The target, 3-hydroxyacyl-ACP dehydratase from Bacteroidota: MKKLFTIESVTATEPGNFRATARLNTTHEVFQGHFPEVPILPGVCSLYLIRICTETILGKKLQYVAVGTCKFSSVVEPLREETLLMNAKTEVQEETNEIKVSAELQYGTHPVLKMQALMKEVGI

The starting design, a 68-residue minibinder: QEFEVREPDGYLKIKFDDDGSLTIKFRFKSKEQARRLIDELMEILKRNGVSERQIYKVLKALWALLEQ

Predicted starting complex, target first:
Amino acid sequence: MKKLFTIESVTATEPGNFRATARLNTTHEVFQGHFPEVPILPGVCSLYLIRICTETILGKKLQYVAVGTCKFSSVVEPLREETLLMNAKTEVQEETNEIKVSAELQYGTHPVLKMQALMKEVGI
Amino acid sequence: QEFEVREPDGYLKIKFDDDGSLTIKFRFKSKEQARRLIDELMEILKRNGVSERQIYKVLKALWALLEQ
Repeated sequence: MKKLFTIESVTATEPGNFRATARLNTTHEVFQGHFPEVPILPGVCSLYLIRICTETILGKKLQYVAVGTCKFSSVVEPLREETLLMNAKTEVQEETNEIKVSAELQYGTHPVLKMQALMKEVGI
Repeated sequence: QEFEVREPDGYLKIKFDDDGSLTIKFRFKSKEQARRLIDELMEILKRNGVSERQIYKVLKALWALLEQ
């Protein structure tokens, strides 16, 4: 089965912060269902990308436990071949040891998602 | 328009913004709690006449967050 996206780079900018780029595989099975969902789909796929990139940077397996805010843009046409560009900040929460992630994503030049969320390490 | 479902130790809230954007907030103690709250939210959305397209957007976003 083809991957939903190909990660091109993940670059740490400061401890815990990173920039990432990826290309969306527009031939993936997820795009072959109901095409009225297309305006939100790059944002939805980006949630997986945010987690995977954060796991790579921190060297941990993570899962979402809370979303403080997550706004999906409705204006993107995701069947174009465009680059997903991510800027993210991560911060360990001293009281809970959860990881706060703030991320912004663009698909091509279009914003698709802005999010603040909490993750925790899986398997503990 | 906003909708919220909750239990003592978890919640799920959504907002349909004027520009067509979807905002989601949640905290779940477990995947079991998440399923209960999502099911309850879906029922509330249906009873309040939220369109099938908007319900689908909410469901897809939640699946992306919980499929791990």

The site lay along a target strand running from Q63 to F72, beside helix residues G43, V44 and L47 and a loop carrying H34 and F35. The binder's third strand paired with that strand through backbone hydrogen bonds, while its second helix rested against the target's helix. All structures and binding outcomes here were computed, not measured. Below, residues named by letter and number are the target's unless marked otherwise, and "position" always refers to the binder.

The first mutant changed T to E at position 23, F to M at 26, K to P at 29 and Y to R at 56. Only the phenylalanine had made substantial contact, covering V65, A66 and V67. I'd call this mutant neutral for predicted binding. The glutamate met K71 and the arginine met F35, while the methionine kept only the backbone bond to V67, so gains and losses may have cancelled.

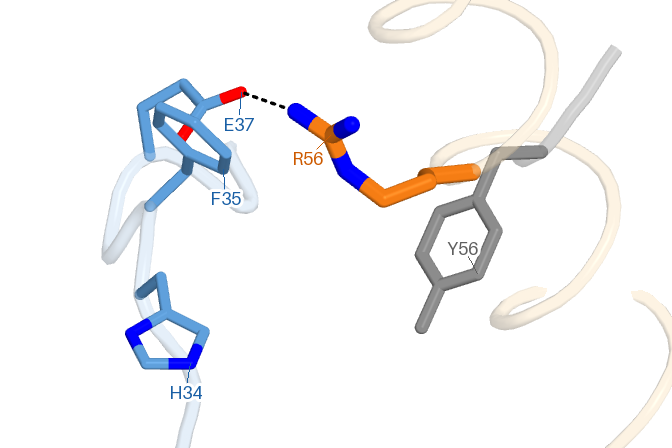
Y to R at position 56 near H34, F35 and E37, with the old side chain gray, the new one orange and target residues blue. In every panel, a dashed line is a polar contact in that particular model; a bond that most other predictions lack is treated as absent in the text.

The second mutant changed L to V at position 22, T to D at 23, I to F at 24 and F to A at 26, all on the pairing strand. The leucine and isoleucine had both leaned on F72. The prediction was no gain, no loss. The new ring reached V67, C70 and F72, and the aspartate formed a salt bridge with K71, but lost packing at positions 22 and 26 perhaps offset this.

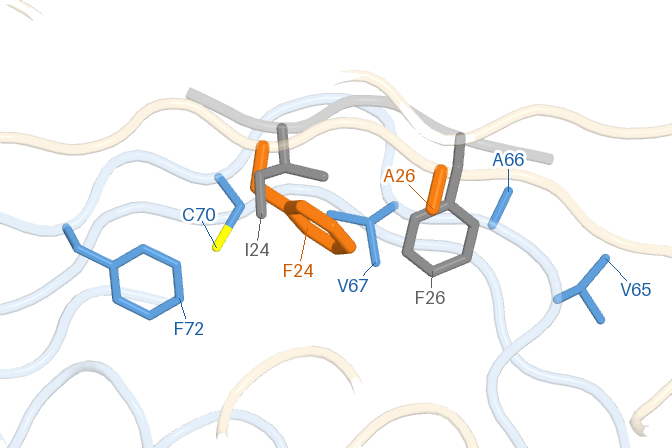
I to F at position 24 and F to A at 26, with target V65, A66, V67, C70 and F72.

Next came S to K at position 21, L to I at 22, I to P at 24 and Y to L at 56. The old strand residues had touched K71 and F72, and the tyrosine had grazed H34. Following these changes, the binder was expected to bind less tightly. No reliable pose emerged, possibly because proline lacks the backbone NH used in strand pairing.

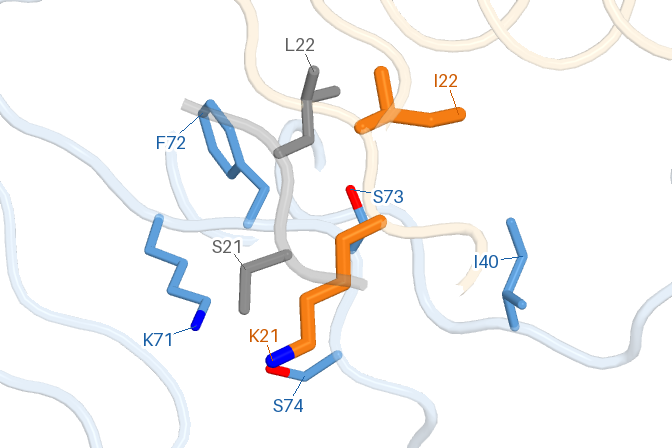
S to K at position 21 and L to I at 22, with target K71, F72 and S73.

The fourth mutant combined F to A at position 26 with three helix changes: K to R at 57, A to I at 61 and A to G at 64. The lysine had lacked a steady partner, position 61 had touched F72, and 64 had touched V44 and L47. I'd call this a big winner for predicted binding, and it became the running best. The arginine hydrogen-bonded to the backbone of F72 and S73, and the isoleucine fitted against G43 and F72. Better filling beneath the helix may have helped, though no change was tested alone.

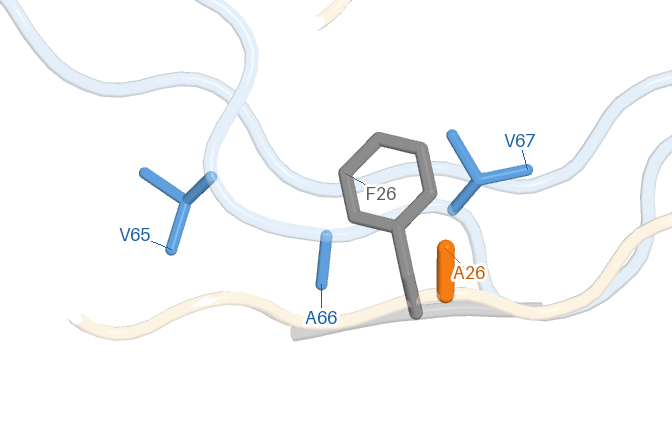
F to A at position 26, with target V65, A66 and V67.

On that background came T to L at position 23, K to Y at 25, R to H at 53 and Y to V at 56. The lysine had rested on G68 and the tyrosine on F35, while the others touched little. This variant was one to drop, predicted to bind worse. The strand gained packing on K71 and T69, but the short valine lost F35, which may have mattered more.

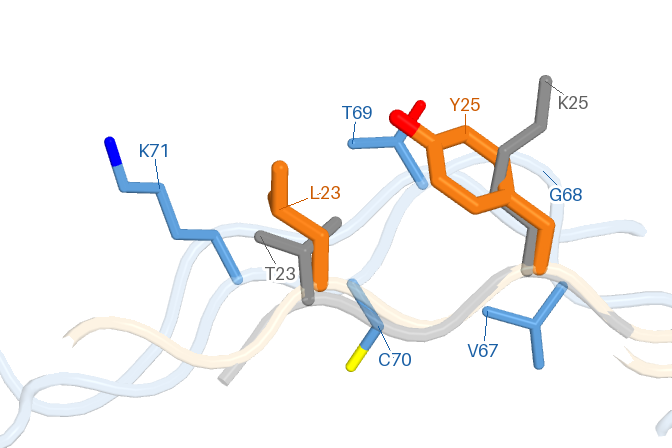
K to Y at position 25 and T to L at 23, with target V67 through K71.

The sixth mutant changed S to N at position 21 and I to F at 24. The serine had contacted K71 and S73, and the isoleucine's side chain only F72. With this pair, the binder was predicted to bind far more tightly, and it became the running best. The asparagine made little contact, but the phenylalanine spanned L47, V67, C70 and F72 and kept the backbone bond to C70. The ring probably filled a hydrophobic hollow, although it had brought no net gain among the second mutant's changes, where it did not reach L47.

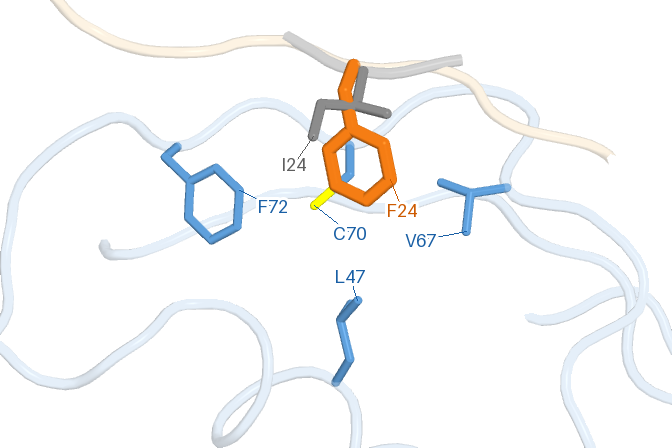
I to F at position 24, with target L47, V67, C70 and F72.

At the binder's tail, the next mutant changed E to M at position 67 and Q to N at 68. The glutamate had no lasting contact, while the glutamine lay against Q63 and Y64 and bonded to the Y64 backbone. I'd call this a heavy loser for modelled binding. The methionine found no partner and the asparagine bonded to R51 instead, perhaps being too short to hold Y64.

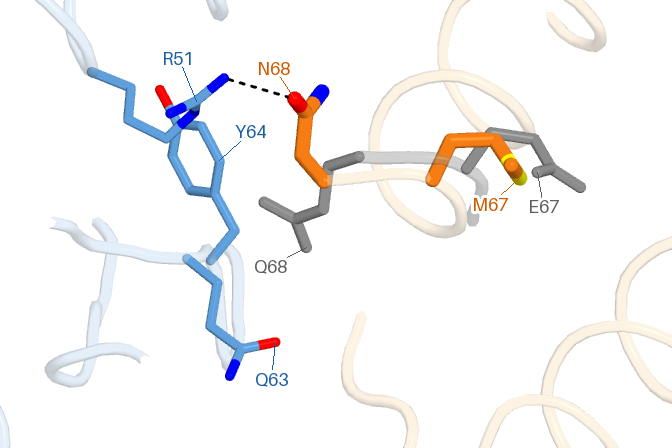
Q to N at position 68 and E to M at 67, with target R51, Q63 and Y64.

The eighth mutant changed N to H at position 21, L to F at 22, F to E at 24 and A to S at 26. The latter three positions had made backbone bonds to F72, C70 and V67. This one was a drop, computed to bind far worse. It could not be placed with confidence, and putting a charge into the hydrophobic hollow was one plausible cause.

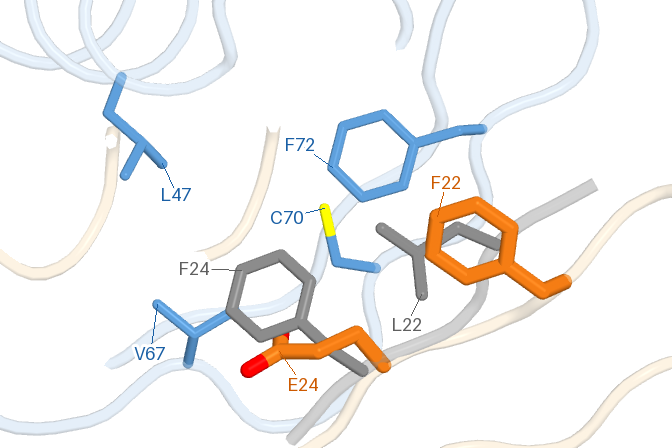
F to E at position 24 and L to F at 22, with target L47, V67, C70 and F72.

The ninth changed N to S at position 21, which had skimmed F72 and S73, and L to V at 22, which had pressed on F72. Afterward, the binder was expected to bind much less tightly. The serine touched S73, and the valine kept its backbone bond but lost the F72 packing. Contacts with K71, T69 and F35 also went. Leucine's extra reach may have steadied this version of the interface, though the second mutant had carried valine without net loss.

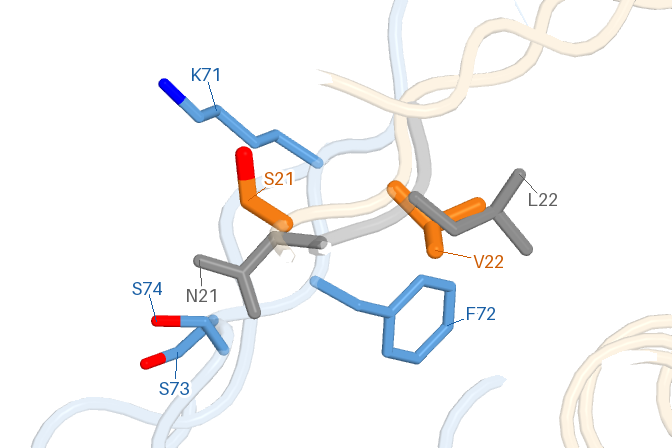
L to V at position 22 and N to S at 21, with target K71 through S74.

The tenth changed T to V at position 23, R to L at 53, G to A at 64 and L to F at 65. The threonine had met K71, the arginine F35, and the leucine L47 and Y64, while the glycine brushed V44. I'd call it a loser for predicted binding, by a wide margin. Positions 53, 64 and 65 added V38, L47 and V67 respectively, but unchanged residues lost contacts with F72, T69 and F35. Extra bulk under the helix may have disturbed the fit.

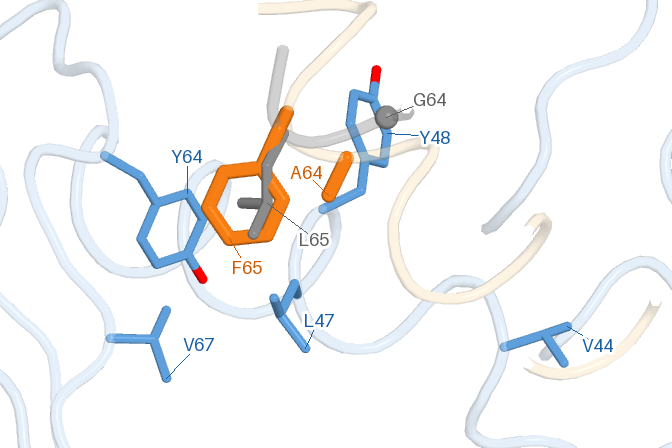
L to F at position 65 and G to A at 64, with target V44, L47, Y64 and V67.

Then came R to K at position 27, which had lain against A66, and F to Y at 28, a loop residue lightly touching V65. The variant was one to discard, with far worse predicted binding. The lysine kept A66, and the tyrosine gained Y64 and a backbone bond to V65. However, the binder shifted and lost contacts elsewhere, including T69 and H34, which likely outweighed the local gain.

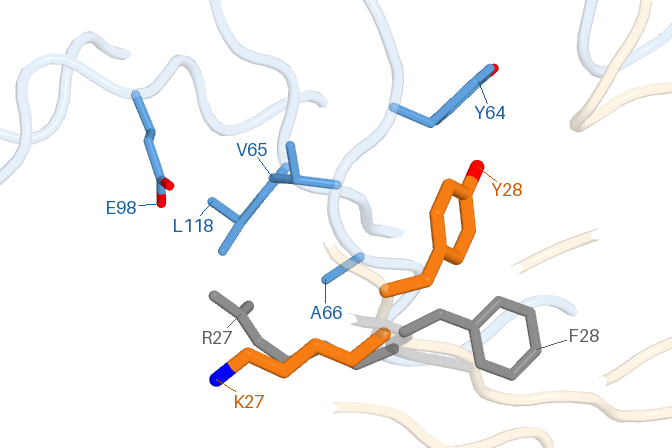
R to K at position 27 and F to Y at 28, with target Y64, V65 and A66.

The twelfth mutant changed D to G at position 9, L to V at 22, Y to M at 56 and L to K at 59. Position 22 had leaned on F72 and 56 on H34 and F35, while the others had no steady partner. Following these changes, modelled binding was much weaker. None of the new side chains held the target, so the lost packing against its rings was a likely contributor.

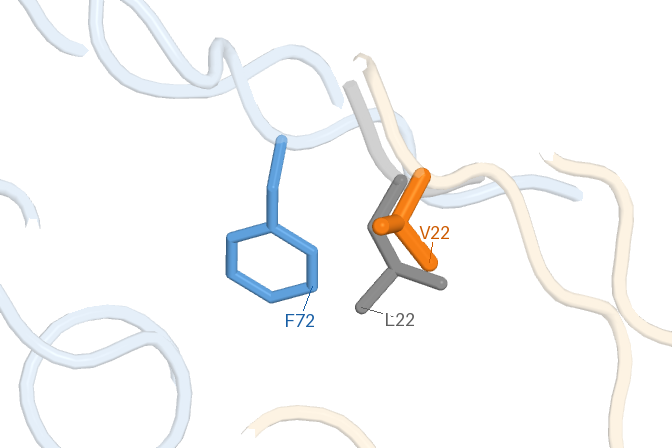
L to V at position 22, with target F72.

The thirteenth changed T to E at position 23, which had touched K71, and E to M at 67, which had been free of the target. I'd call the pair neutral for predicted binding, and the running best stayed. The new glutamate kept K71 and hydrogen-bonded to T69, perhaps gaining little over bonding to water. The methionine again touched nothing, suggesting that the seventh mutant's loss arose at position 68.

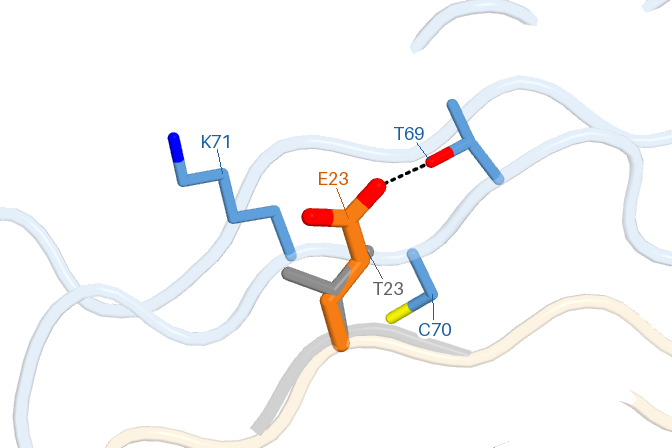
T to E at position 23, with target T69, C70 and K71.

The fourteenth paired T to E at position 23 with K to S at 60, where the lysine had stretched from the helix to H34 and P42. This was a drop, predicted to bind far worse. Both new residues only grazed the target. Since the glutamate had just been tolerated, losing the lysine's long side chain was the likelier cause.

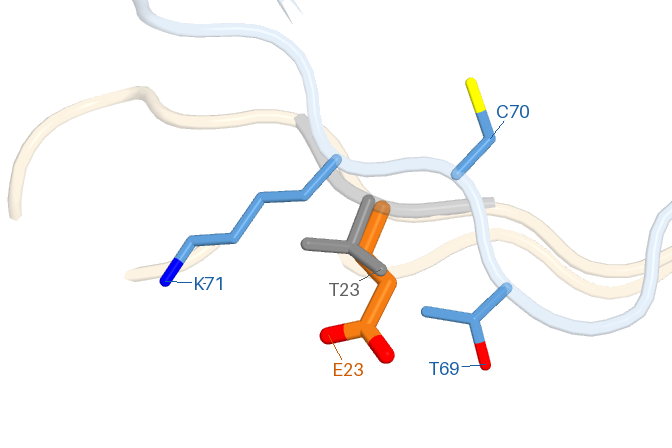
T to E at position 23, beside target T69, C70 and K71.

The fifteenth changed F to P at position 24, R to N at 27, R to K at 53 and L to F at 65. In that order, the old residues had contacted the hollow, A66, F35, and L47 with Y64. So altered, the binder was expected to bind far less tightly. As with the earlier proline at 24, no dependable pose was found, consistent with disrupted strand pairing.

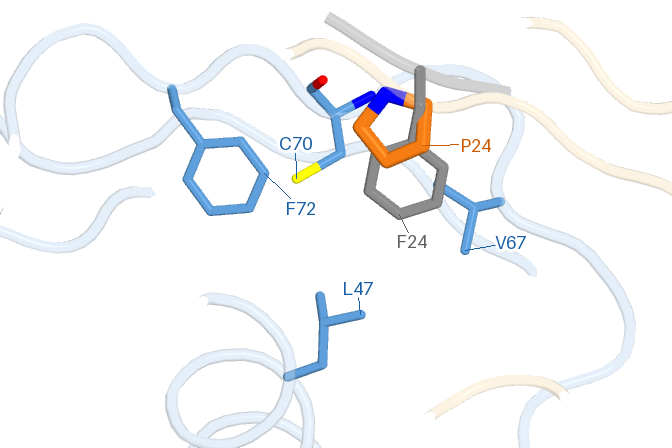
F to P at position 24, laid onto the earlier design's pose, with target L47, V67, C70 and F72.

The sixteenth changed K to R at position 25, Y to Q at 56, R to P at 57 and I to V at 61. Position 25 had touched G68 and T69, 56 and 57 the F35 loop, and 61 G43 and F72. I'd call this a major loser for computed binding. The arginine bonded to the G68 backbone and the valine added L47, but the glutamine lost the loop and the proline met F72 instead. A looser hold on the loop and a proline-strained helix were both plausible reasons.

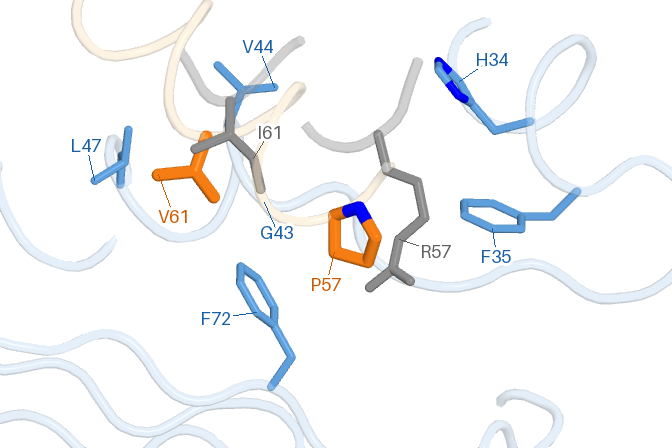
I to V at position 61 and R to P at 57, with target F35, G43, L47 and F72.

The best design overall was the sixth mutant, which also carried the fourth's changes and was predicted to bind far better than the start: QEFEVREPDGYLKIKFDDDGNLTFKARFKSKEQARRLIDELMEILKRNGVSERQIYRVLKILWGLLEQ

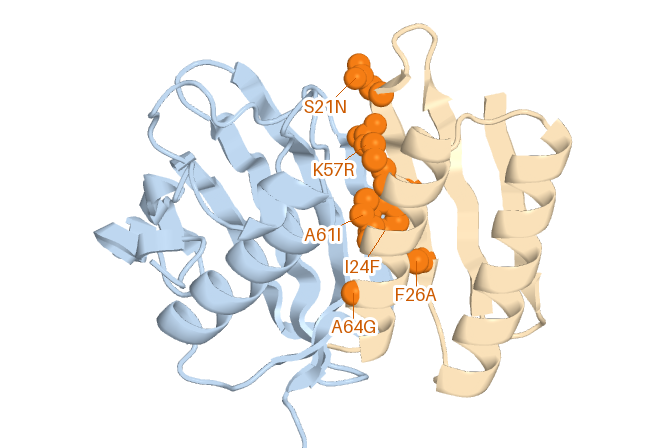
The final complex, with the target pale blue, the binder pale orange and side chains that differ from the start as orange spheres.

The predictions favored a binder strand whose positions 22, 24 and 26 made backbone bonds to F72, C70 and V67. Leucine at 22 and phenylalanine at 24 suited the adjoining hydrophobic surface, and alanine sufficed at 26. On the helix, they favored isoleucine at 61, glycine at 64 and leucine at 65 as a set, with long or aromatic side chains at 53, 56, 57 and 60 facing H34, F35 and P42. Glutamine at 68 held Y64.

The predictions argued against proline or a charge at 24, shorter side chains at 22, 56, 60 and 68, and added bulk at 64 and 65, although each was tried only alongside other changes. They gave little reward for new contacts gained at the expense of those already holding the target's strand, hollow and loop.